Engineer: A loop tryptophan sits among the aromatic residues of this site on a DUF2750 domain-containing protein from Massilia. The binder is an antibody Fv, numbered sequentially along each chain.

Target: MAIDTRQVQAVVMLPGPQRYEYFIKRVAETRTVWSLYRNGWALAKKEDGTMVFPLWPDSDFAKICADYEWTGYAPQAFSLDELVGELLPQLEQDGIVTGVFYTPGARDVMPSAALLLRDLDDELKSQRNP

Starting design: VH: QVQLVQSGAEVKKPGASVKVSCKASGYTLTYQDVNWVRQAPRQGLEWMGMINFRFGEIRYAQKFKDRVTMTRDTSTSTVYMELSSLRSEDTAVYYCARGLGGYSNKLGFHYWGQGTLVTVSS VL: DIVMTQTPLSLSVTPGQPASISCRSSESLLDDNGNTLLYWYLHKPGQPPQLLIYLASRRASGVPDRFSGSGSGTDFTLKISRVEAEDVGVYYCMQTLQDPYTFGGGTKVEIK

Analyst: That tryptophan is W41. Every structure and binding outcome here is computed, and none is measured. I label binder residues heavy or light; the others belong to the target. Each step is compared with the running best.

Engineer: Does Y to A at light position 54 hurt predicted binding?

Analyst: No, it is essentially unchanged, so the start remains the running best. Neither side chain holds a lasting contact from this framework position. Contacts shift elsewhere, with light L55 meeting M51, to no net benefit.

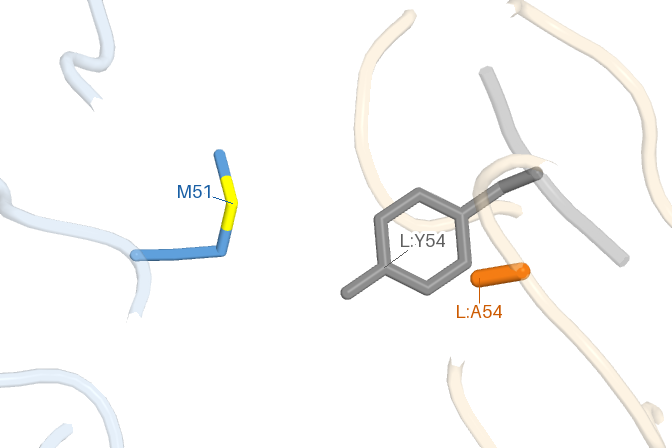
Y to A at light position 54 with target M51; the old side chain is gray, the new one orange and the target's residues blue. Throughout, dashed lines are the polar contacts of just the one model drawn; only those that persist from model to model count as bonds in the text.

Engineer: Should I prioritize N to W at heavy position 52?

Analyst: There is no particular reason to; predicted binding is about level. This CDR-H2 residue trades a hydrogen bond to Y37 for packing against Y37, N39 and G40, while heavy D33 also loses its bond to Y37. The gains and losses may cancel.

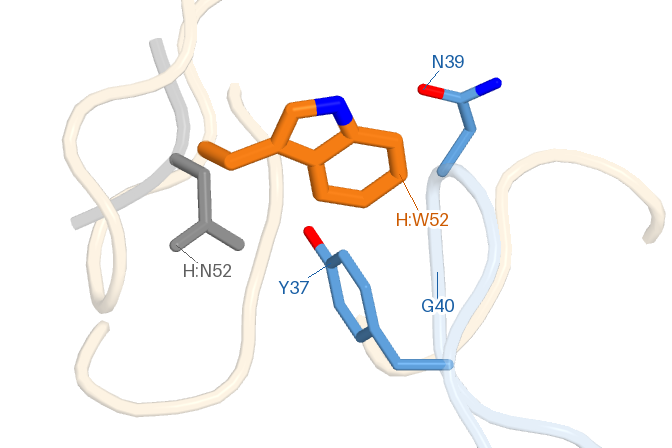
N to W at heavy position 52, with target Y37, N39 and G40.

Engineer: Is G to P at heavy position 101 tolerated?

Analyst: Yes, with predicted affinity about the same, so glycine stays. In CDR-H3, glycine grazes Q90 and D94, and proline only brushes F53 and Q90.

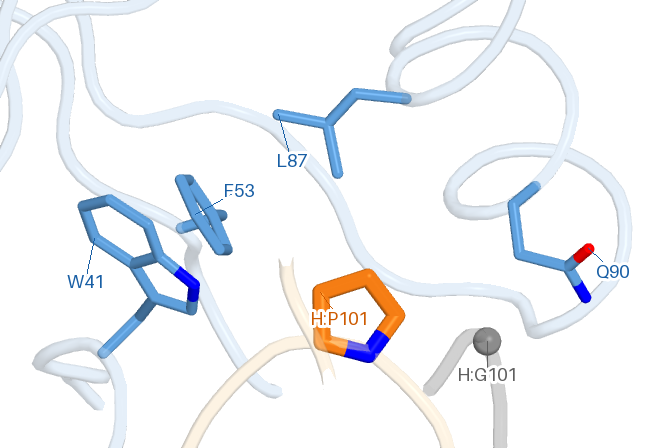
G to P at heavy position 101, old binder overlaid on the new pose, with target W41, F53, L87 and Q90.

Engineer: Does Y to F at heavy position 31 hurt?

Analyst: No, it helps predicted binding and becomes the running best. This CDR-H1 ring still lies against W41, F78 and L87. The hydrogen bonds to W41 and the E82 backbone go, the ring meets E82 instead of E86, and heavy T30 takes up E86. The largely hydrophobic patch may prefer a ring without a hydroxyl.

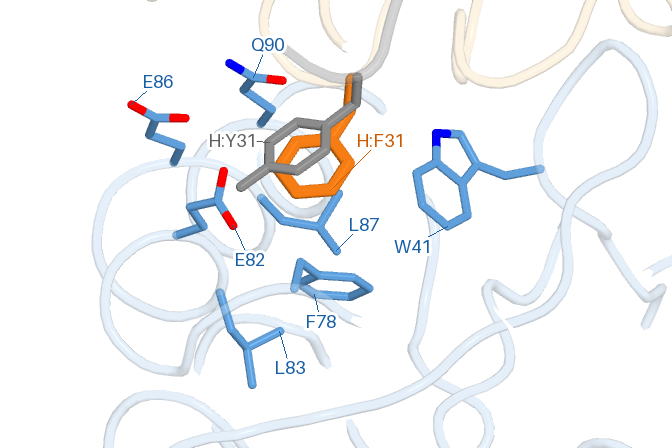
Y to F at heavy position 31, with target W41, F78, E82, E86 and L87.

Engineer: Should I prioritize G to N at heavy position 101?

Analyst: No, deprioritize it; predicted binding falls. Glycine's faint contact with D94 gives way to faint ones with Q90 and L91. The amide gains no hydrogen bond, which may make it costly beside a leucine.

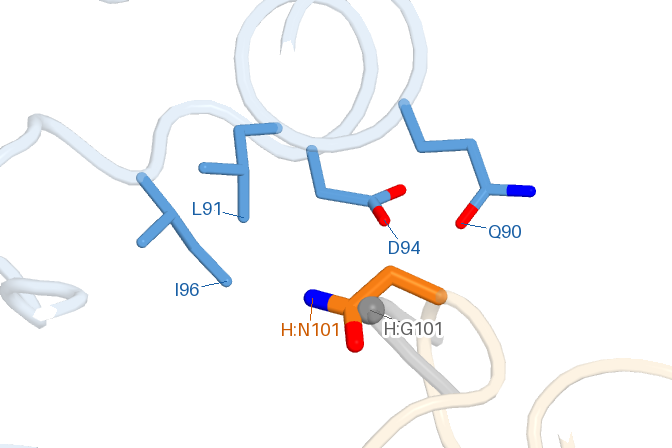
G to N at heavy position 101, old binder overlaid on the new pose, with target Q90, L91, D94 and I96.

Engineer: Is F to K at heavy position 31 tolerated?

Analyst: No, predicted affinity is lost, and phenylalanine stays. Lysine gives up the packing against W41, F78, E82 and L87 and merely skims E86. Despite the nearby acids, a positive charge seems a poor substitute for the ring.

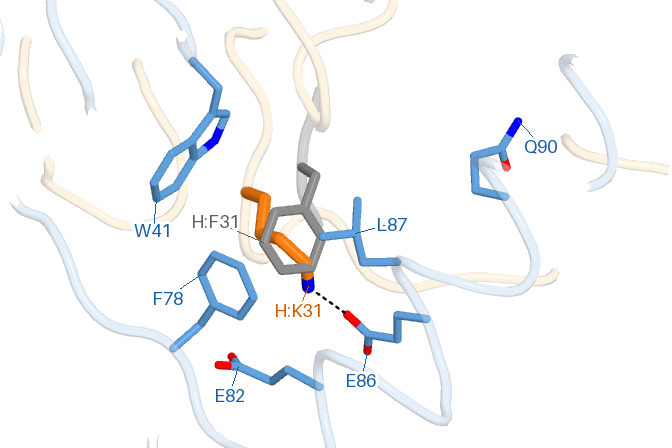
F to K at heavy position 31, with target W41, F78, E82, E86 and L87.

Engineer: Does Q to L at heavy position 32 hurt?

Analyst: No, modelled binding is essentially unchanged. This CDR-H1 glutamine hardly reaches Q90 and leucine finds no regular partner, so little seems at stake.

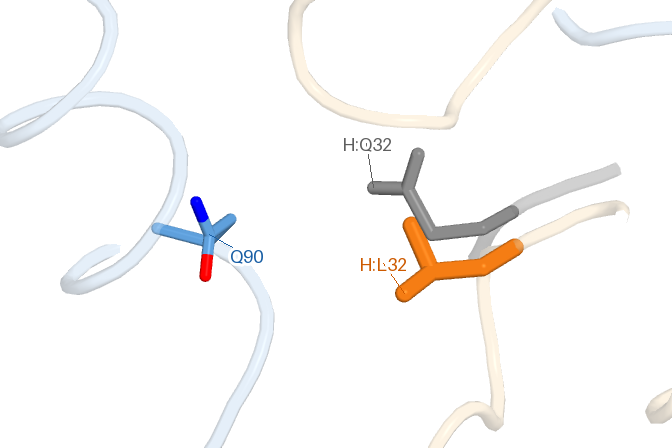
Q to L at heavy position 32, with target Q90.

Engineer: Should I prioritize K to Y at heavy position 106?

Analyst: Not especially; expected binding stays level. In CDR-H3, a hydrogen bond to Y73 is exchanged for packing against L43 and M51. Light N35 gains a bond to K45, while light D32 loses its salt bridge to R38. It looks like an even trade.

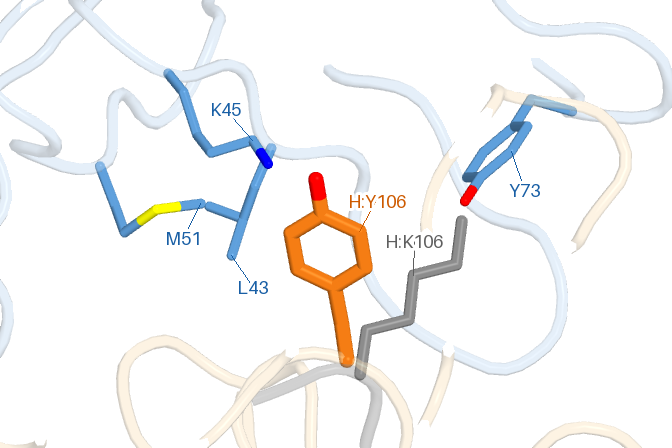
K to Y at heavy position 106, with target L43, K45, M51 and Y73.

Engineer: Is R to V at heavy position 54 tolerated?

Analyst: No, predicted affinity drops. This CDR-H2 arginine forms a salt bridge with E82 and a hydrogen bond to the A77 backbone. Valine can make neither, and resting against W41 apparently fails to compensate.

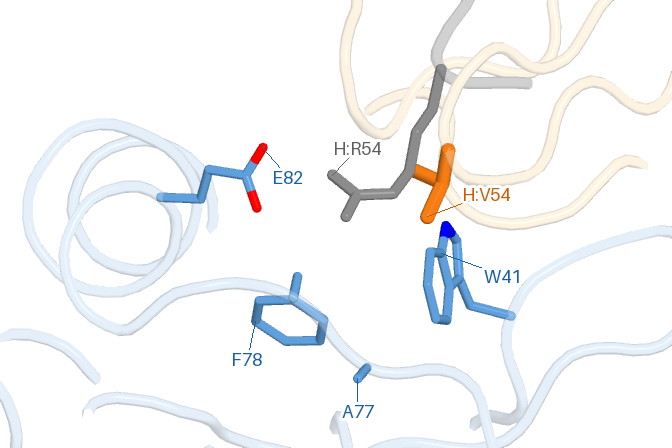
R to V at heavy position 54, with target W41, A77, F78 and E82.

Engineer: Does Y to W at heavy position 103 hurt?

Analyst: No, predicted binding is much the same. This CDR-H3 tyrosine contacts W41, F53, L87, L91 and I96, hydrogen-bonds to D94, and pairs its backbone with that of W41. Tryptophan drops both bonds and lies against W41, A42, L43 and F53, suggesting that the tyrosine's particular contacts are replaceable.

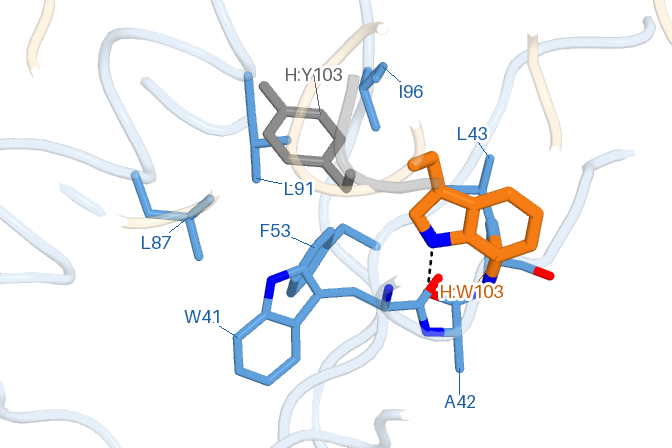
Y to W at heavy position 103, with target W41, A42, L43, F53, L87, L91 and I96.

Engineer: Should I prioritize K to Q at heavy position 106?

Analyst: There is no clear reason to; computed binding holds steady. Glutamine keeps the hydrogen bond to Y73, so the charge appears unnecessary.

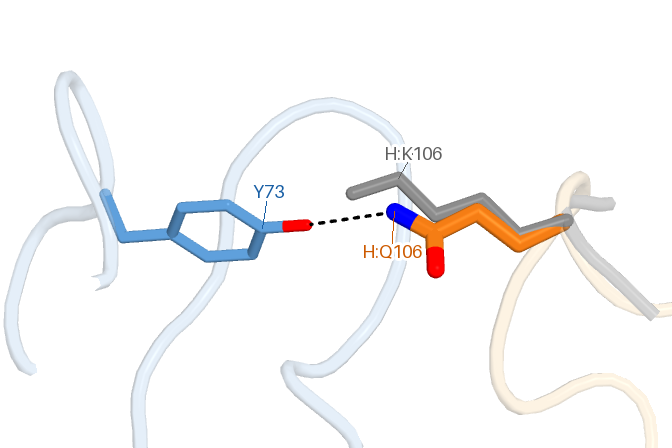
K to Q at heavy position 106, with target Y73.

Engineer: Is Y to S at heavy position 103 tolerated?

Analyst: Yes, and predicted affinity even improves, so it joins heavy F31 in the running best. Serine loses the tyrosine's whole network and only grazes L43, while heavy L100 settles against I96 and heavy S104 against G40. A small residue may let the loop sit better, but serine's own contacts don't explain the gain.

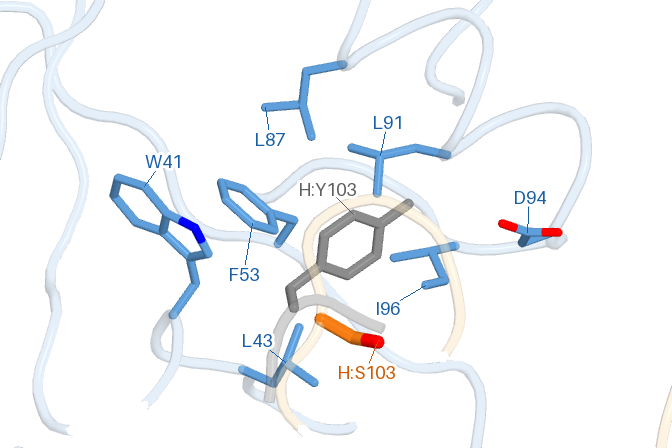
Y to S at heavy position 103, with target W41, L43, F53, L87, L91, D94 and I96.

Engineer: Does R to L at heavy position 54 hurt?

Analyst: Yes, it hurts predicted binding badly, so arginine stays. Leucine lies against W41 and F78 but forfeits the E82 salt bridge and the A77 backbone bond. As with valine, hydrophobic contact seems unable to replace those polar links.

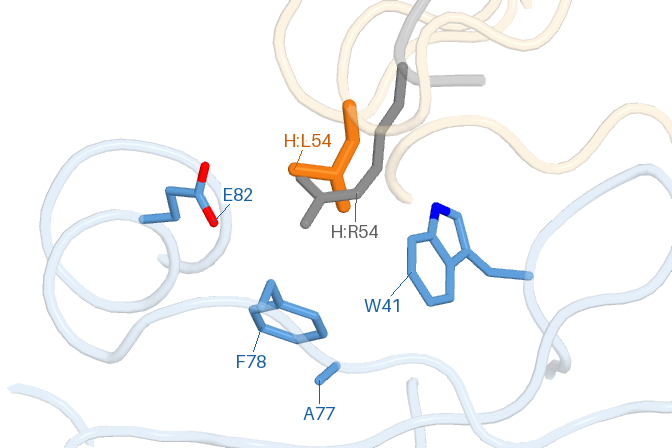
R to L at heavy position 54, with target W41, A77, F78 and E82.

Engineer: Should I prioritize S to A at heavy position 104?

Analyst: Not particularly; predicted binding is similar. This CDR-H3 residue loses its contact with G40 and gains none, so that contact probably contributes little.

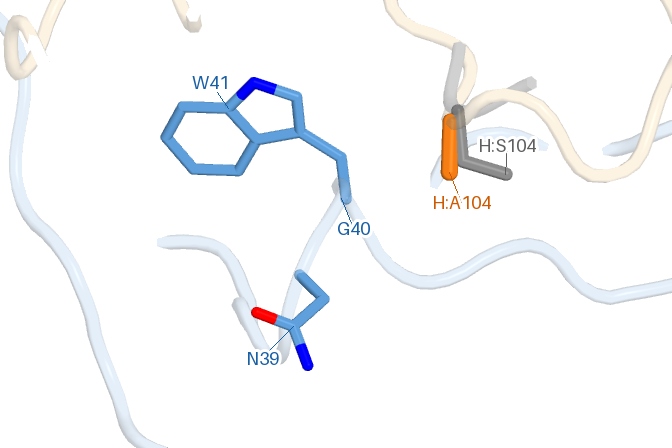
S to A at heavy position 104, with target N39, G40 and W41.

Engineer: Is N to S at light position 35 tolerated?

Analyst: Yes, with modelled affinity about unchanged. Neither residue at this CDR-L1 position engages the target consistently in this comparison.

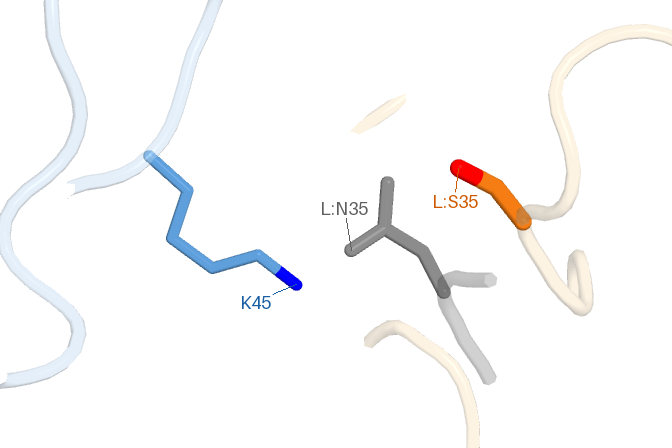
N to S at light position 35, with target K45.

Engineer: Does L to W at heavy position 107 hurt?

Analyst: No, predicted binding is essentially unchanged. Both side chains reach from CDR-H3 to L43 and M51. The larger ring adds no partner, and the loop loses contacts with G40, D94 and I96.

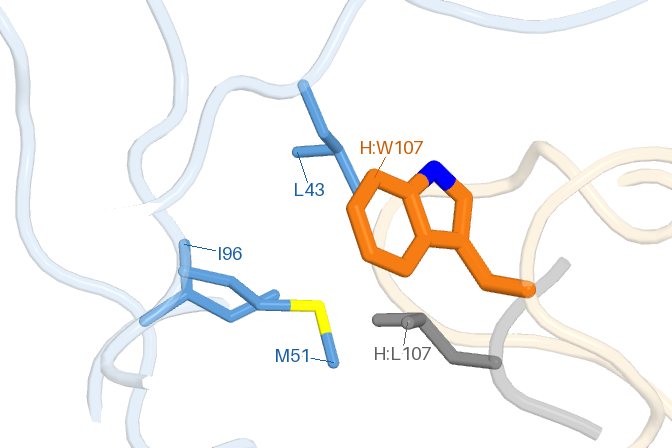
L to W at heavy position 107, with target L43, M51 and I96.

Engineer: Should I prioritize G to A at heavy position 101?

Analyst: Yes, prioritize it; predicted binding rises, making this the running best. Alanine keeps glycine's backbone hydrogen bond to D94 and adds packing against Q90. A methyl group may fit without asparagine's polarity or proline's backbone constraints, although both of those are judged with tyrosine still at heavy 103.

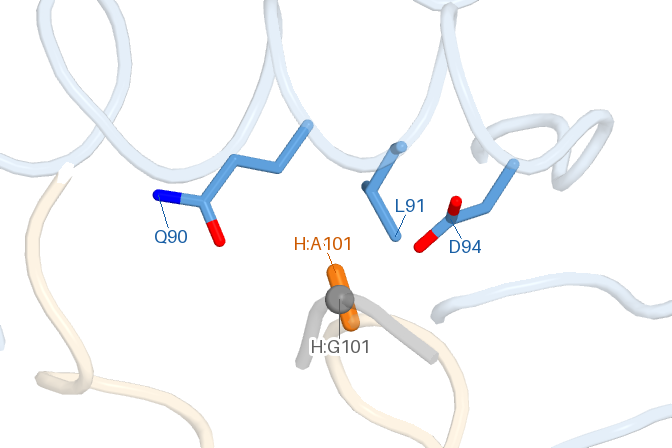
G to A at heavy position 101, with target Q90, L91 and D94.

Engineer: Which design ranks best overall?

Analyst: The one with three heavy-chain mutations: Y to F at position 31, Y to S at position 103 and G to A at position 101. It is predicted to bind far better than the start, with a confidently modelled interface.

Final design: VH: QVQLVQSGAEVKKPGASVKVSCKASGYTLTFQDVNWVRQAPRQGLEWMGMINFRFGEIRYAQKFKDRVTMTRDTSTSTVYMELSSLRSEDTAVYYCARGLAGSSNKLGFHYWGQGTLVTVSS VL: DIVMTQTPLSLSVTPGQPASISCRSSESLLDDNGNTLLYWYLHKPGQPPQLLIYLASRRASGVPDRFSGSGSGTDFTLKISRVEAEDVGVYYCMQTLQDPYTFGGGTKVEIK

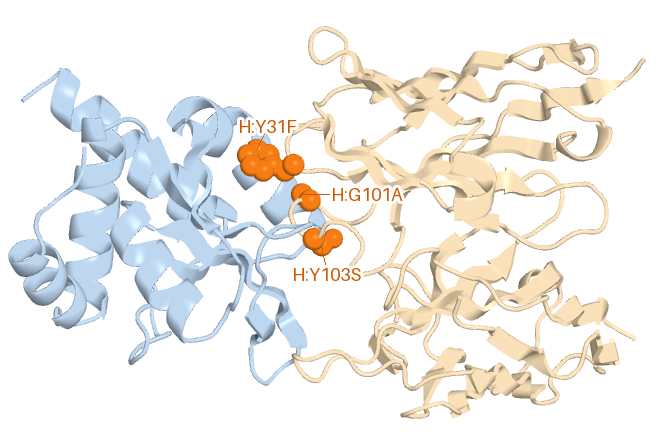
The final complex, with the target pale blue, the binder pale orange and side chains that differ from the start as orange spheres.

Engineer: What does this target want from a binder?

Analyst: The predictions favor an interface carried mainly by the heavy chain, with a hydrophobic ring at heavy 31 against W41, F78 and L87, and arginine at heavy 54 reaching E82 and the A77 backbone. In CDR-H3 they favor small residues: alanine at heavy 101 beside Q90 and D94, and serine at heavy 103. Heavy N52 and heavy F55 meet Y37, heavy L100 meets I96, and heavy L107 meets M51.

They argue against lysine at heavy 31, aliphatic replacements at heavy 54 and asparagine at heavy 101. Larger aromatics at heavy 52, 103, 106 or 107 bring no predicted gain.